# A nanobody against an IDEAL domain-containing protein

The target, an IDEAL domain-containing protein from Bacillaceae: MNSNFITLKSFEYELNCNCPERHPIYFSAGDILTIEEERRYVDGMGWYVLITINDEYNMFMFLEDIEHLRMKGTICAISDLDLRINYLRFKVNEALDTRDKEAFLIFSSELGKVMNLREGLVS

The starting binder, a 116-residue nanobody: QLQLVESGGGLVQAGGSLRLSCTASGSTYRSGWFRQGPGKEREFVAVIYSLSGSTYYVDSVKGRFTISRDNAKNTLYLQMNSLKSEDTAVYYCAAGRGFGFNFRYWGKGTRVTVSS

Structure prediction before any mutation:
């Protein structure tokens, strides 16, 4: 199963297990991550999967990290993005119906950001 | 800053059992146990992931050691059964909160001595 994910929120990823200094890779909203078939097992860390970033760069990520990023909503499968937008539209409408200003501001802002990212994928 | 405090070390006869505990001052994403025997380099023993519950062990302890955690107490456990003299070491609790290759936080260690 090939999965394409889009980054919704910035995050850092550290590559080097033998470096005394931090060497993070930075991801920004809009970055596209494609999970490839290649796997490696790493003692003490689990399965390491090959990822293609923006169709340009390759790196490995731990499967456990990918699942955590997905569960936190930091990345989203592109196939789920329209469902996410529909959910956010519902939450905005719900906030209007209940006159909840705080919820309206939160969900309308998030909706605007996700829609901009979704439109960037069209072409 | 995440603080890690180990306990449960001691002297035990070969074939015996011991349970180590590690209490964290906050939540962790990836936590585990490392050990360093006399005159040896520090080695990986076991790790557990908080979200999936997945566990991984070094081959020499598979079937004898069990890692587990209590998320409500922020406490990590290592149940050590069928202990051998080779298991004599200082056992360290280690944890990471960031993604990728890091165990950035370490406890001071607890000594386990297995007598024959």

The target's site includes a helix carrying Glu64, Asp65 and His68, a strand carrying Tyr13 and Glu14, and a hairpin around Met45. Numbering runs sequentially along each chain and follows no antibody scheme. Every structure and change in binding described here is computed, not measured.

Each candidate mutates the parent sequence, meaning the best binder up to that point.

## Around target Met45, Glu64 and Asp65

Candidate 1 combines Tyr49Lys and Gly100Tyr. Binder Tyr49 hydrogen-bonds to the backbone of target Met45 and rests against Glu64, while the Gly100 backbone bonds to target Asp65. How do these mutations affect recognition of the target?

Result: Predicted recognition suffers, and the parent sequence stays. No reliable binding geometry emerges. Lysine may be a poor substitute for the ring, or tyrosine may crowd the space around glycine.

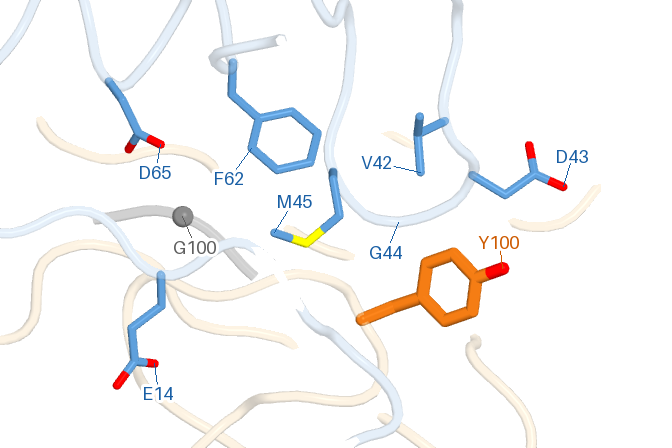
Gly100Tyr laid onto the parent's pose, with the old residue gray, the new side chain orange and target residues, including Met45, Phe62 and Asp65, blue. Here and below, any dashes link polar atoms that lie close in one sampled model; the text follows the consensus of the predictions, so the two can differ.

Candidate 2 carries Tyr29Pro and Phe103Gly. Binder Tyr29 hydrogen-bonds to target Asp65 and the Glu64 backbone and lies against Asp65 and His68. Binder Phe103 touches target Met45. Is the pair good or bad for binding?

Result: Bad, by prediction, so it is dropped. The model cannot place this variant with confidence. Both mutations remove an aromatic ring, and proline also restricts the backbone, so either could be responsible.

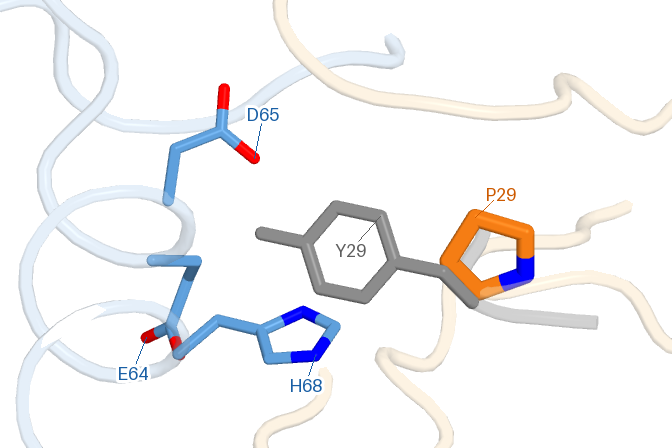
Tyr29Pro beside target Glu64, Asp65 and His68.

Candidate 3 is Tyr56Pro. The tyrosine lies across target Tyr41, Met45 and Gly46 and hydrogen-bonds to Glu64. Which binds more strongly, the variant or the parent sequence?

Result: The parent is predicted to bind more strongly and is kept. The variant's contacts are uncertain, but proline probably cannot bridge hairpin and helix as tyrosine does, and it may distort the binder's own strand.

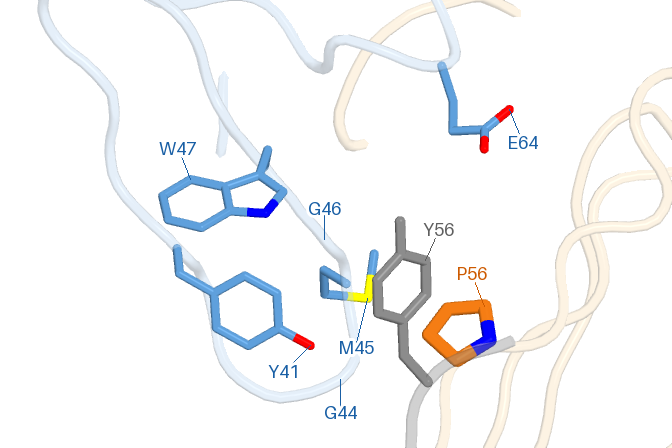
Tyr56Pro with target Tyr41, Met45, Gly46 and Glu64.

Candidate 4 pairs Tyr49Thr with Gly100Glu, replacing the binder's hydrogen-bond partners for the target's Met45 backbone and Asp65. If you were ordering this variant, would you expect better or worse binding?

Result: Worse; computed binding drops, and neither mutation is kept. There is no dependable structure to inspect. Threonine may be too short to reach target Met45, and glutamate would bring negative charge near target Asp65.

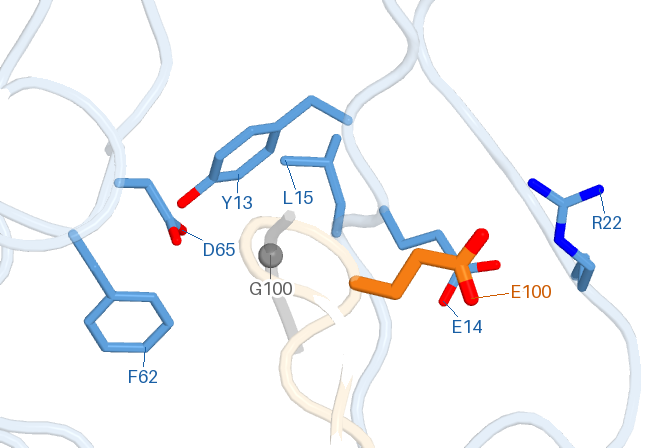
Gly100Glu laid onto the parent's pose, near target Glu14, Phe62 and Asp65.

## The target's Glu14 strand and His68 surface

Candidate 5 is Phe101Leu. Binder Phe101 pairs backbone to backbone with target Glu14, and its ring sits among target Leu15, Asn16, Met45, Tyr48 and Phe62. What does the mutation do to recognition?

Result: Predicted recognition looks essentially the same, and Phe101 stays. Leucine's placement is unresolved, so contacts cannot explain the tie. Another hydrophobic side chain may serve about as well, and backbone pairing needs no ring.

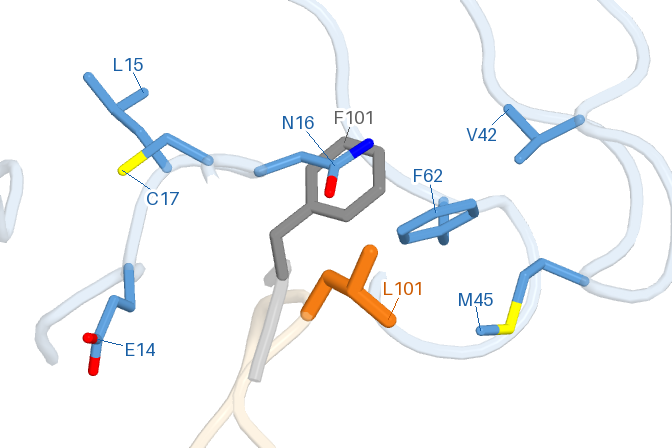
Phe101Leu among target Glu14, Leu15, Asn16, Met45 and Phe62.

Candidate 6 is Tyr29His, replacing the ring that leans on target His68 and hydrogen-bonds to Asp65 and the Glu64 backbone. Good or bad for binding?

Result: Good, in the prediction, and Tyr29His joins the parent sequence. His29 still bonds to target Asp65 and rests on His68, with which it now also forms a hydrogen bond. The bond to target Glu64 goes, as does binder Phe101's contact with target Met45. A compact ring that can both donate and accept hydrogen bonds seems to suit this polar stretch of helix.

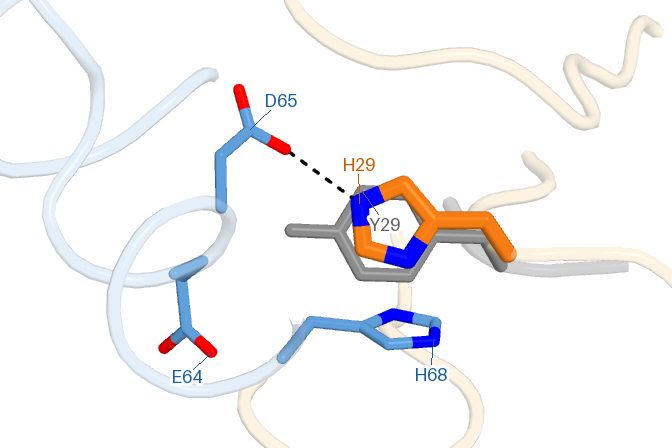
Tyr29His beside target Glu64, Asp65 and His68.

Candidate 7 is Leu51Gln. In the new parent sequence, the leucine sits against target His68. How do variant and parent rank?

Result: The parent has the stronger modelled binding, so Leu51 remains. The variant has no trustworthy pose. Leucine plausibly covers the target's histidine ring better than glutamine, whose amide is costly to remove from water.

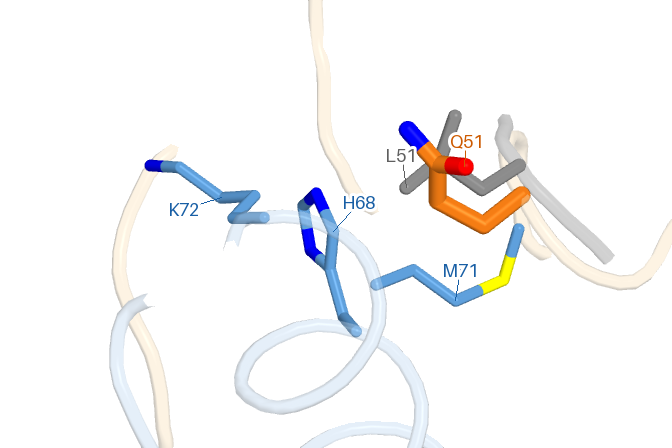
Leu51Gln near target His68, Met71 and Lys72.

Candidate 8 is Arg104Trp. The arginine forms a salt bridge with target Glu14. Should someone ordering this variant expect it to bind better or worse?

Result: Neither; predicted binding is about the same, and the parent is unchanged. Trp104 lies against target Glu14 and Arg22, and binder Asp59 no longer sits close to the like-charged target Asp43. These changes may roughly repay the lost salt bridge.

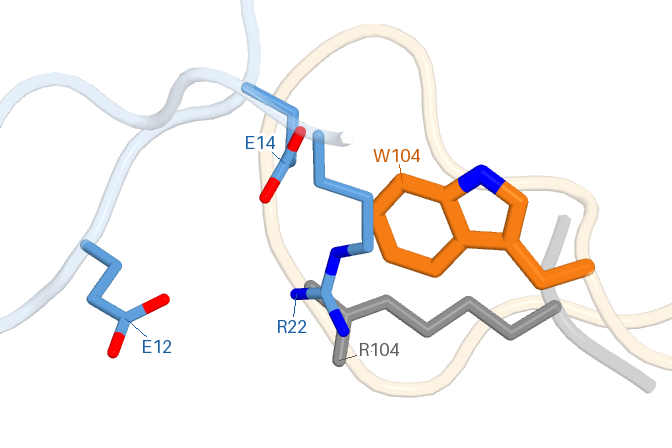
Arg104Trp with target Glu12, Glu14 and Arg22.

Candidate 9 is His29Leu. The histidine hydrogen-bonds to target Asp65 and His68 while resting on the latter. How does recognition respond?

Result: Recognition is predicted to suffer, and His29 is retained. Leu29 still touches target His68 but makes no hydrogen bonds, which suggests that this position benefits from polar bonding as well as surface contact.

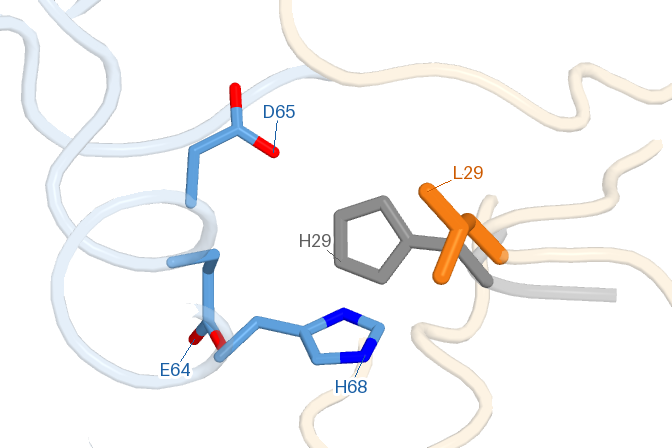
His29Leu beside target Glu64, Asp65 and His68.

## Across the target's hairpin, strand and helix

Candidate 10 combines Tyr49His and Asn102Gly. Binder Tyr49 links the target's Met45 backbone and Glu64, while Asn102 touches and hydrogen-bonds to target Glu14. Is this good or bad for binding?

Result: Bad, with a large predicted loss, and the parent stands. No convincing pose is found. Histidine may fall short of the tyrosine hydroxyl's reach, while glycine removes a bonding side chain and may loosen the loop. Their shares cannot be separated.

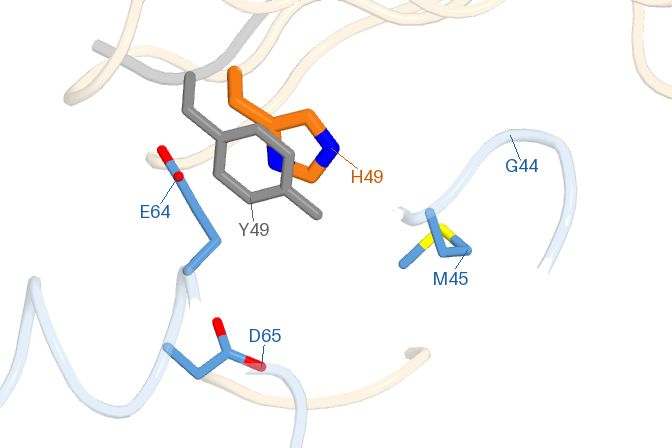
Tyr49His with target Gly44, Met45, Glu64 and Asp65.

Candidate 11 carries Phe99His and Phe101Leu. Both phenylalanines pair with the backbone of target Glu14. Phe99 nestles among target Tyr13, Asp65, His68 and Leu69, and Phe101 among target Leu15, Asn16, Tyr48 and Phe62. Which is the stronger binder, candidate or parent?

Result: The parent, by prediction, and it carries on. The new contacts are unresolved. Since Phe101Leu alone was neutral in an earlier parent, suspicion falls on placing polar histidine in a largely hydrophobic pocket, though a combined effect is possible.

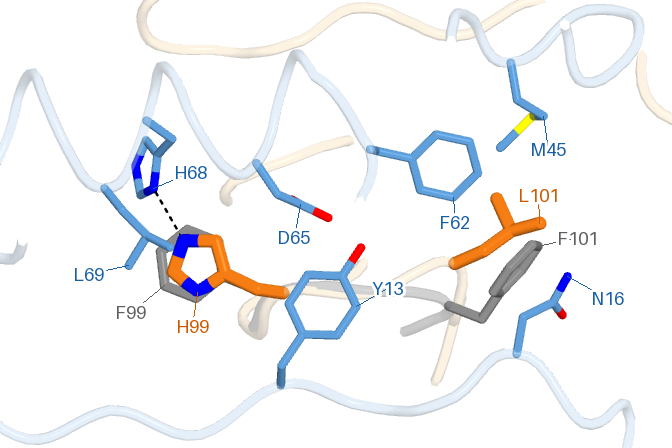
Phe99His and Phe101Leu among target Tyr13, Asn16, Phe62, His68 and Leu69.

Candidate 12 pairs Tyr56Ala with Asn102Arg. Binder Tyr56 now covers target Tyr41, Gly44, Met45, Gly46 and Glu64, hydrogen-bonding to the last, and Asn102 bonds to target Glu14. Would ordering this variant get you better or worse binding?

Result: Much worse, as computed, so both mutations are discarded. Without a credible pose, the cause is conjecture. Alanine gives up a broad aromatic surface, and arginine may fit poorly despite a charge that complements target Glu14.

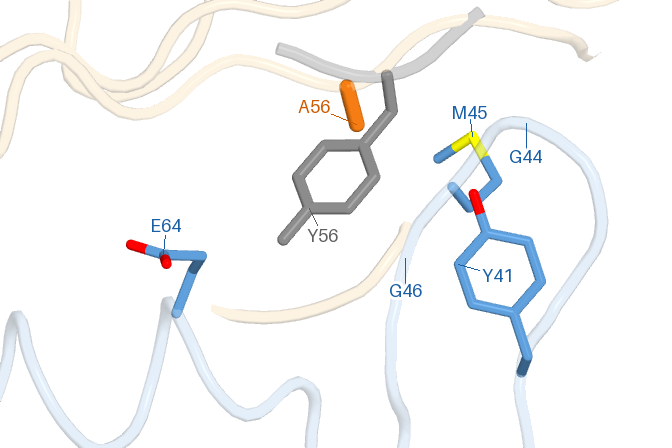
Tyr56Ala with target Tyr41, Gly44, Met45, Gly46 and Glu64.

Candidate 13 combines Tyr49Thr and Phe99Tyr. Binder Tyr49 reaches the target's Met45 backbone and Glu64, and Phe99 occupies the pocket between target Tyr13 and the helix. What is the effect on recognition?

Result: Modelled recognition suffers, leaving the parent in place. The variant cannot be positioned reliably. Threonine may lose the hairpin bond, or the added hydroxyl at binder position 99 may fit the pocket poorly.

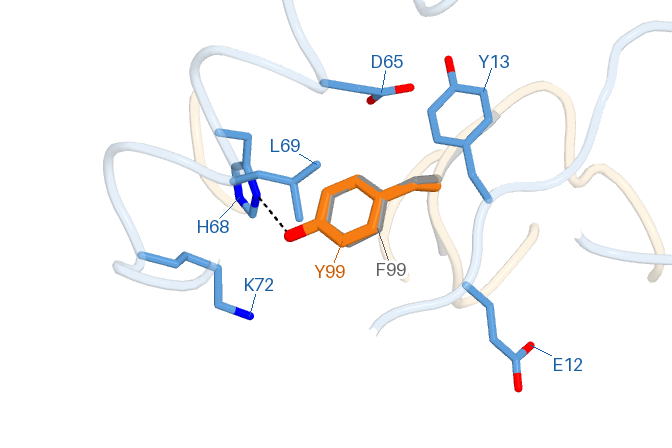
Phe99Tyr among target Tyr13, Asp65, His68 and Leu69.

## Target Glu64 and the pocket beside Tyr13

Candidate 14 is Ser52Gly. The serine hydrogen-bonds to target Glu64. Is the mutation good or bad for binding?

Result: Bad, by a wide predicted margin, and Ser52 stays. Although the variant's geometry is uncertain, this single mutation pins the loss on position 52. The hydroxyl probably anchors the target's carboxylate, and glycine may also make the loop too flexible.

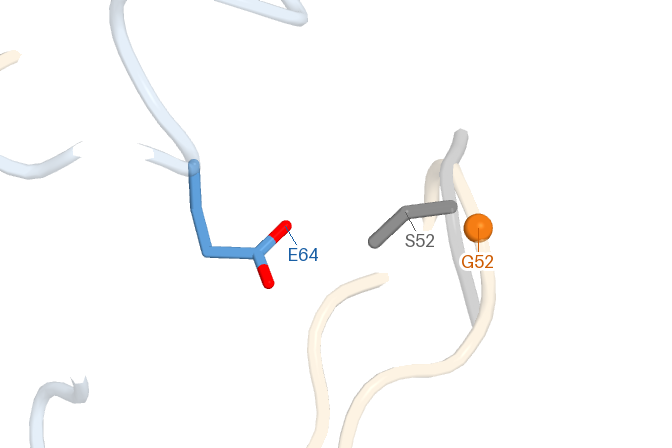
Ser52Gly beside target Glu64.

Candidate 15 carries Phe99Leu and Arg104His. Binder Phe99 contacts target Tyr13, Asp65, His68 and Leu69 and pairs with the Glu14 backbone, while Arg104 forms a salt bridge with target Glu14. How does the variant rank against the parent sequence?

Result: The variant appears stronger in the prediction, and both mutations are carried forward. Leu99 preserves the old contacts and also reaches target Phe11. His104 hydrogen-bonds to target Glu14 and Arg22 and rests on Arg22, and binder Phe101 regains contact with target Met45. Branched leucine may fit the pocket more closely, and histidine may suit a spot between opposite charges, but neither can be credited alone.

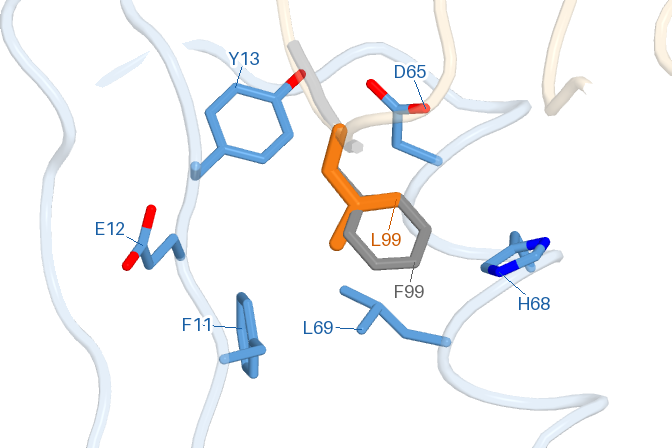
Phe99Leu among target Phe11, Tyr13, Asp65, His68 and Leu69.

Candidate 16 combines Ser52Thr and Ser54Gly. Both serines hydrogen-bond to target Glu64. Before ordering it, would you expect better or worse binding than the parent's?

Result: Better; predicted binding improves, and both mutations are kept. Thr52 holds the bond to target Glu64 and adds contact with Glu67 and His68, while Gly54 only grazes target Glu64. Threonine's extra methyl group may supply useful packing, and glycine may ease the turn, though their contributions are not isolated.

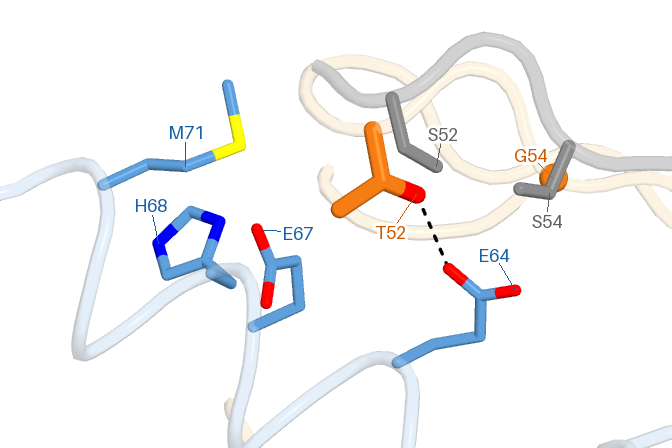
Ser52Thr and Ser54Gly near target Glu64, Glu67, His68 and Met71.

## The whole interface

The best design overall is candidate 16: QLQLVESGGGLVQAGGSLRLSCTASGSTHRSGWFRQGPGKEREFVAVIYSLTGGTYYVDSVKGRFTISRDNAKNTLYLQMNSLKSEDTAVYYCAAGRGLGFNFHYWGKGTRVTVSS

It carries Tyr29His, Ser52Thr, Ser54Gly, Phe99Leu and Arg104His, and is predicted to bind far better than the starting nanobody. Its interface is modelled with moderate confidence, and some earlier details do not recur: binder His29's hydrogen bond to target His68, Leu99's contact with target Phe11, and His104's contacts with target Arg22. Explanations resting on them are therefore tentative.

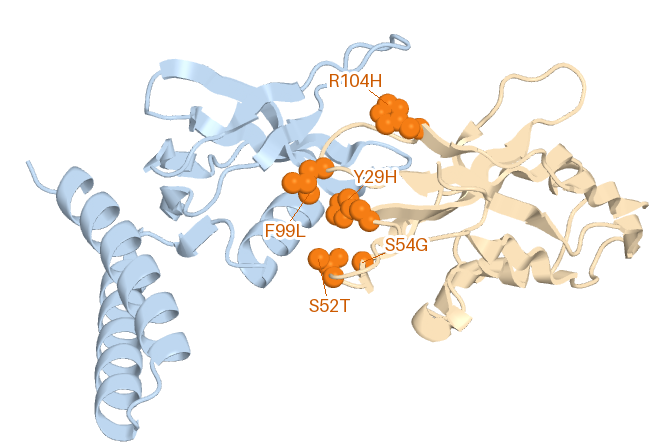
The final complex, with the target pale blue, the binder pale orange and side chains that differ from the start as orange spheres.

Along the target's helix, the predictions favor hydrogen bonding combined with close packing: histidine at binder position 29 for target Asp65, a hydroxyl at 52 for target Glu64, and leucine at 51 against target His68. Binder position 54 can give up its hydroxyl, at least alongside Thr52. Between helix and hairpin, they favor keeping binder Tyr49 and Tyr56, although Tyr49 is only ever mutated together with another residue.

Along the target's Glu14 strand, they favor backbone pairing supported by hydrophobic side chains at binder positions 99 and 101. Position 104 does not appear to need a salt bridge, and histidine there does well together with Leu99. Binder Gly100, Asn102 and Phe103 are best left alone, on the weaker evidence of paired mutations. The clearest things to avoid in the binder are glycine at 52, proline at 56, glutamine at 51 and leucine in place of His29.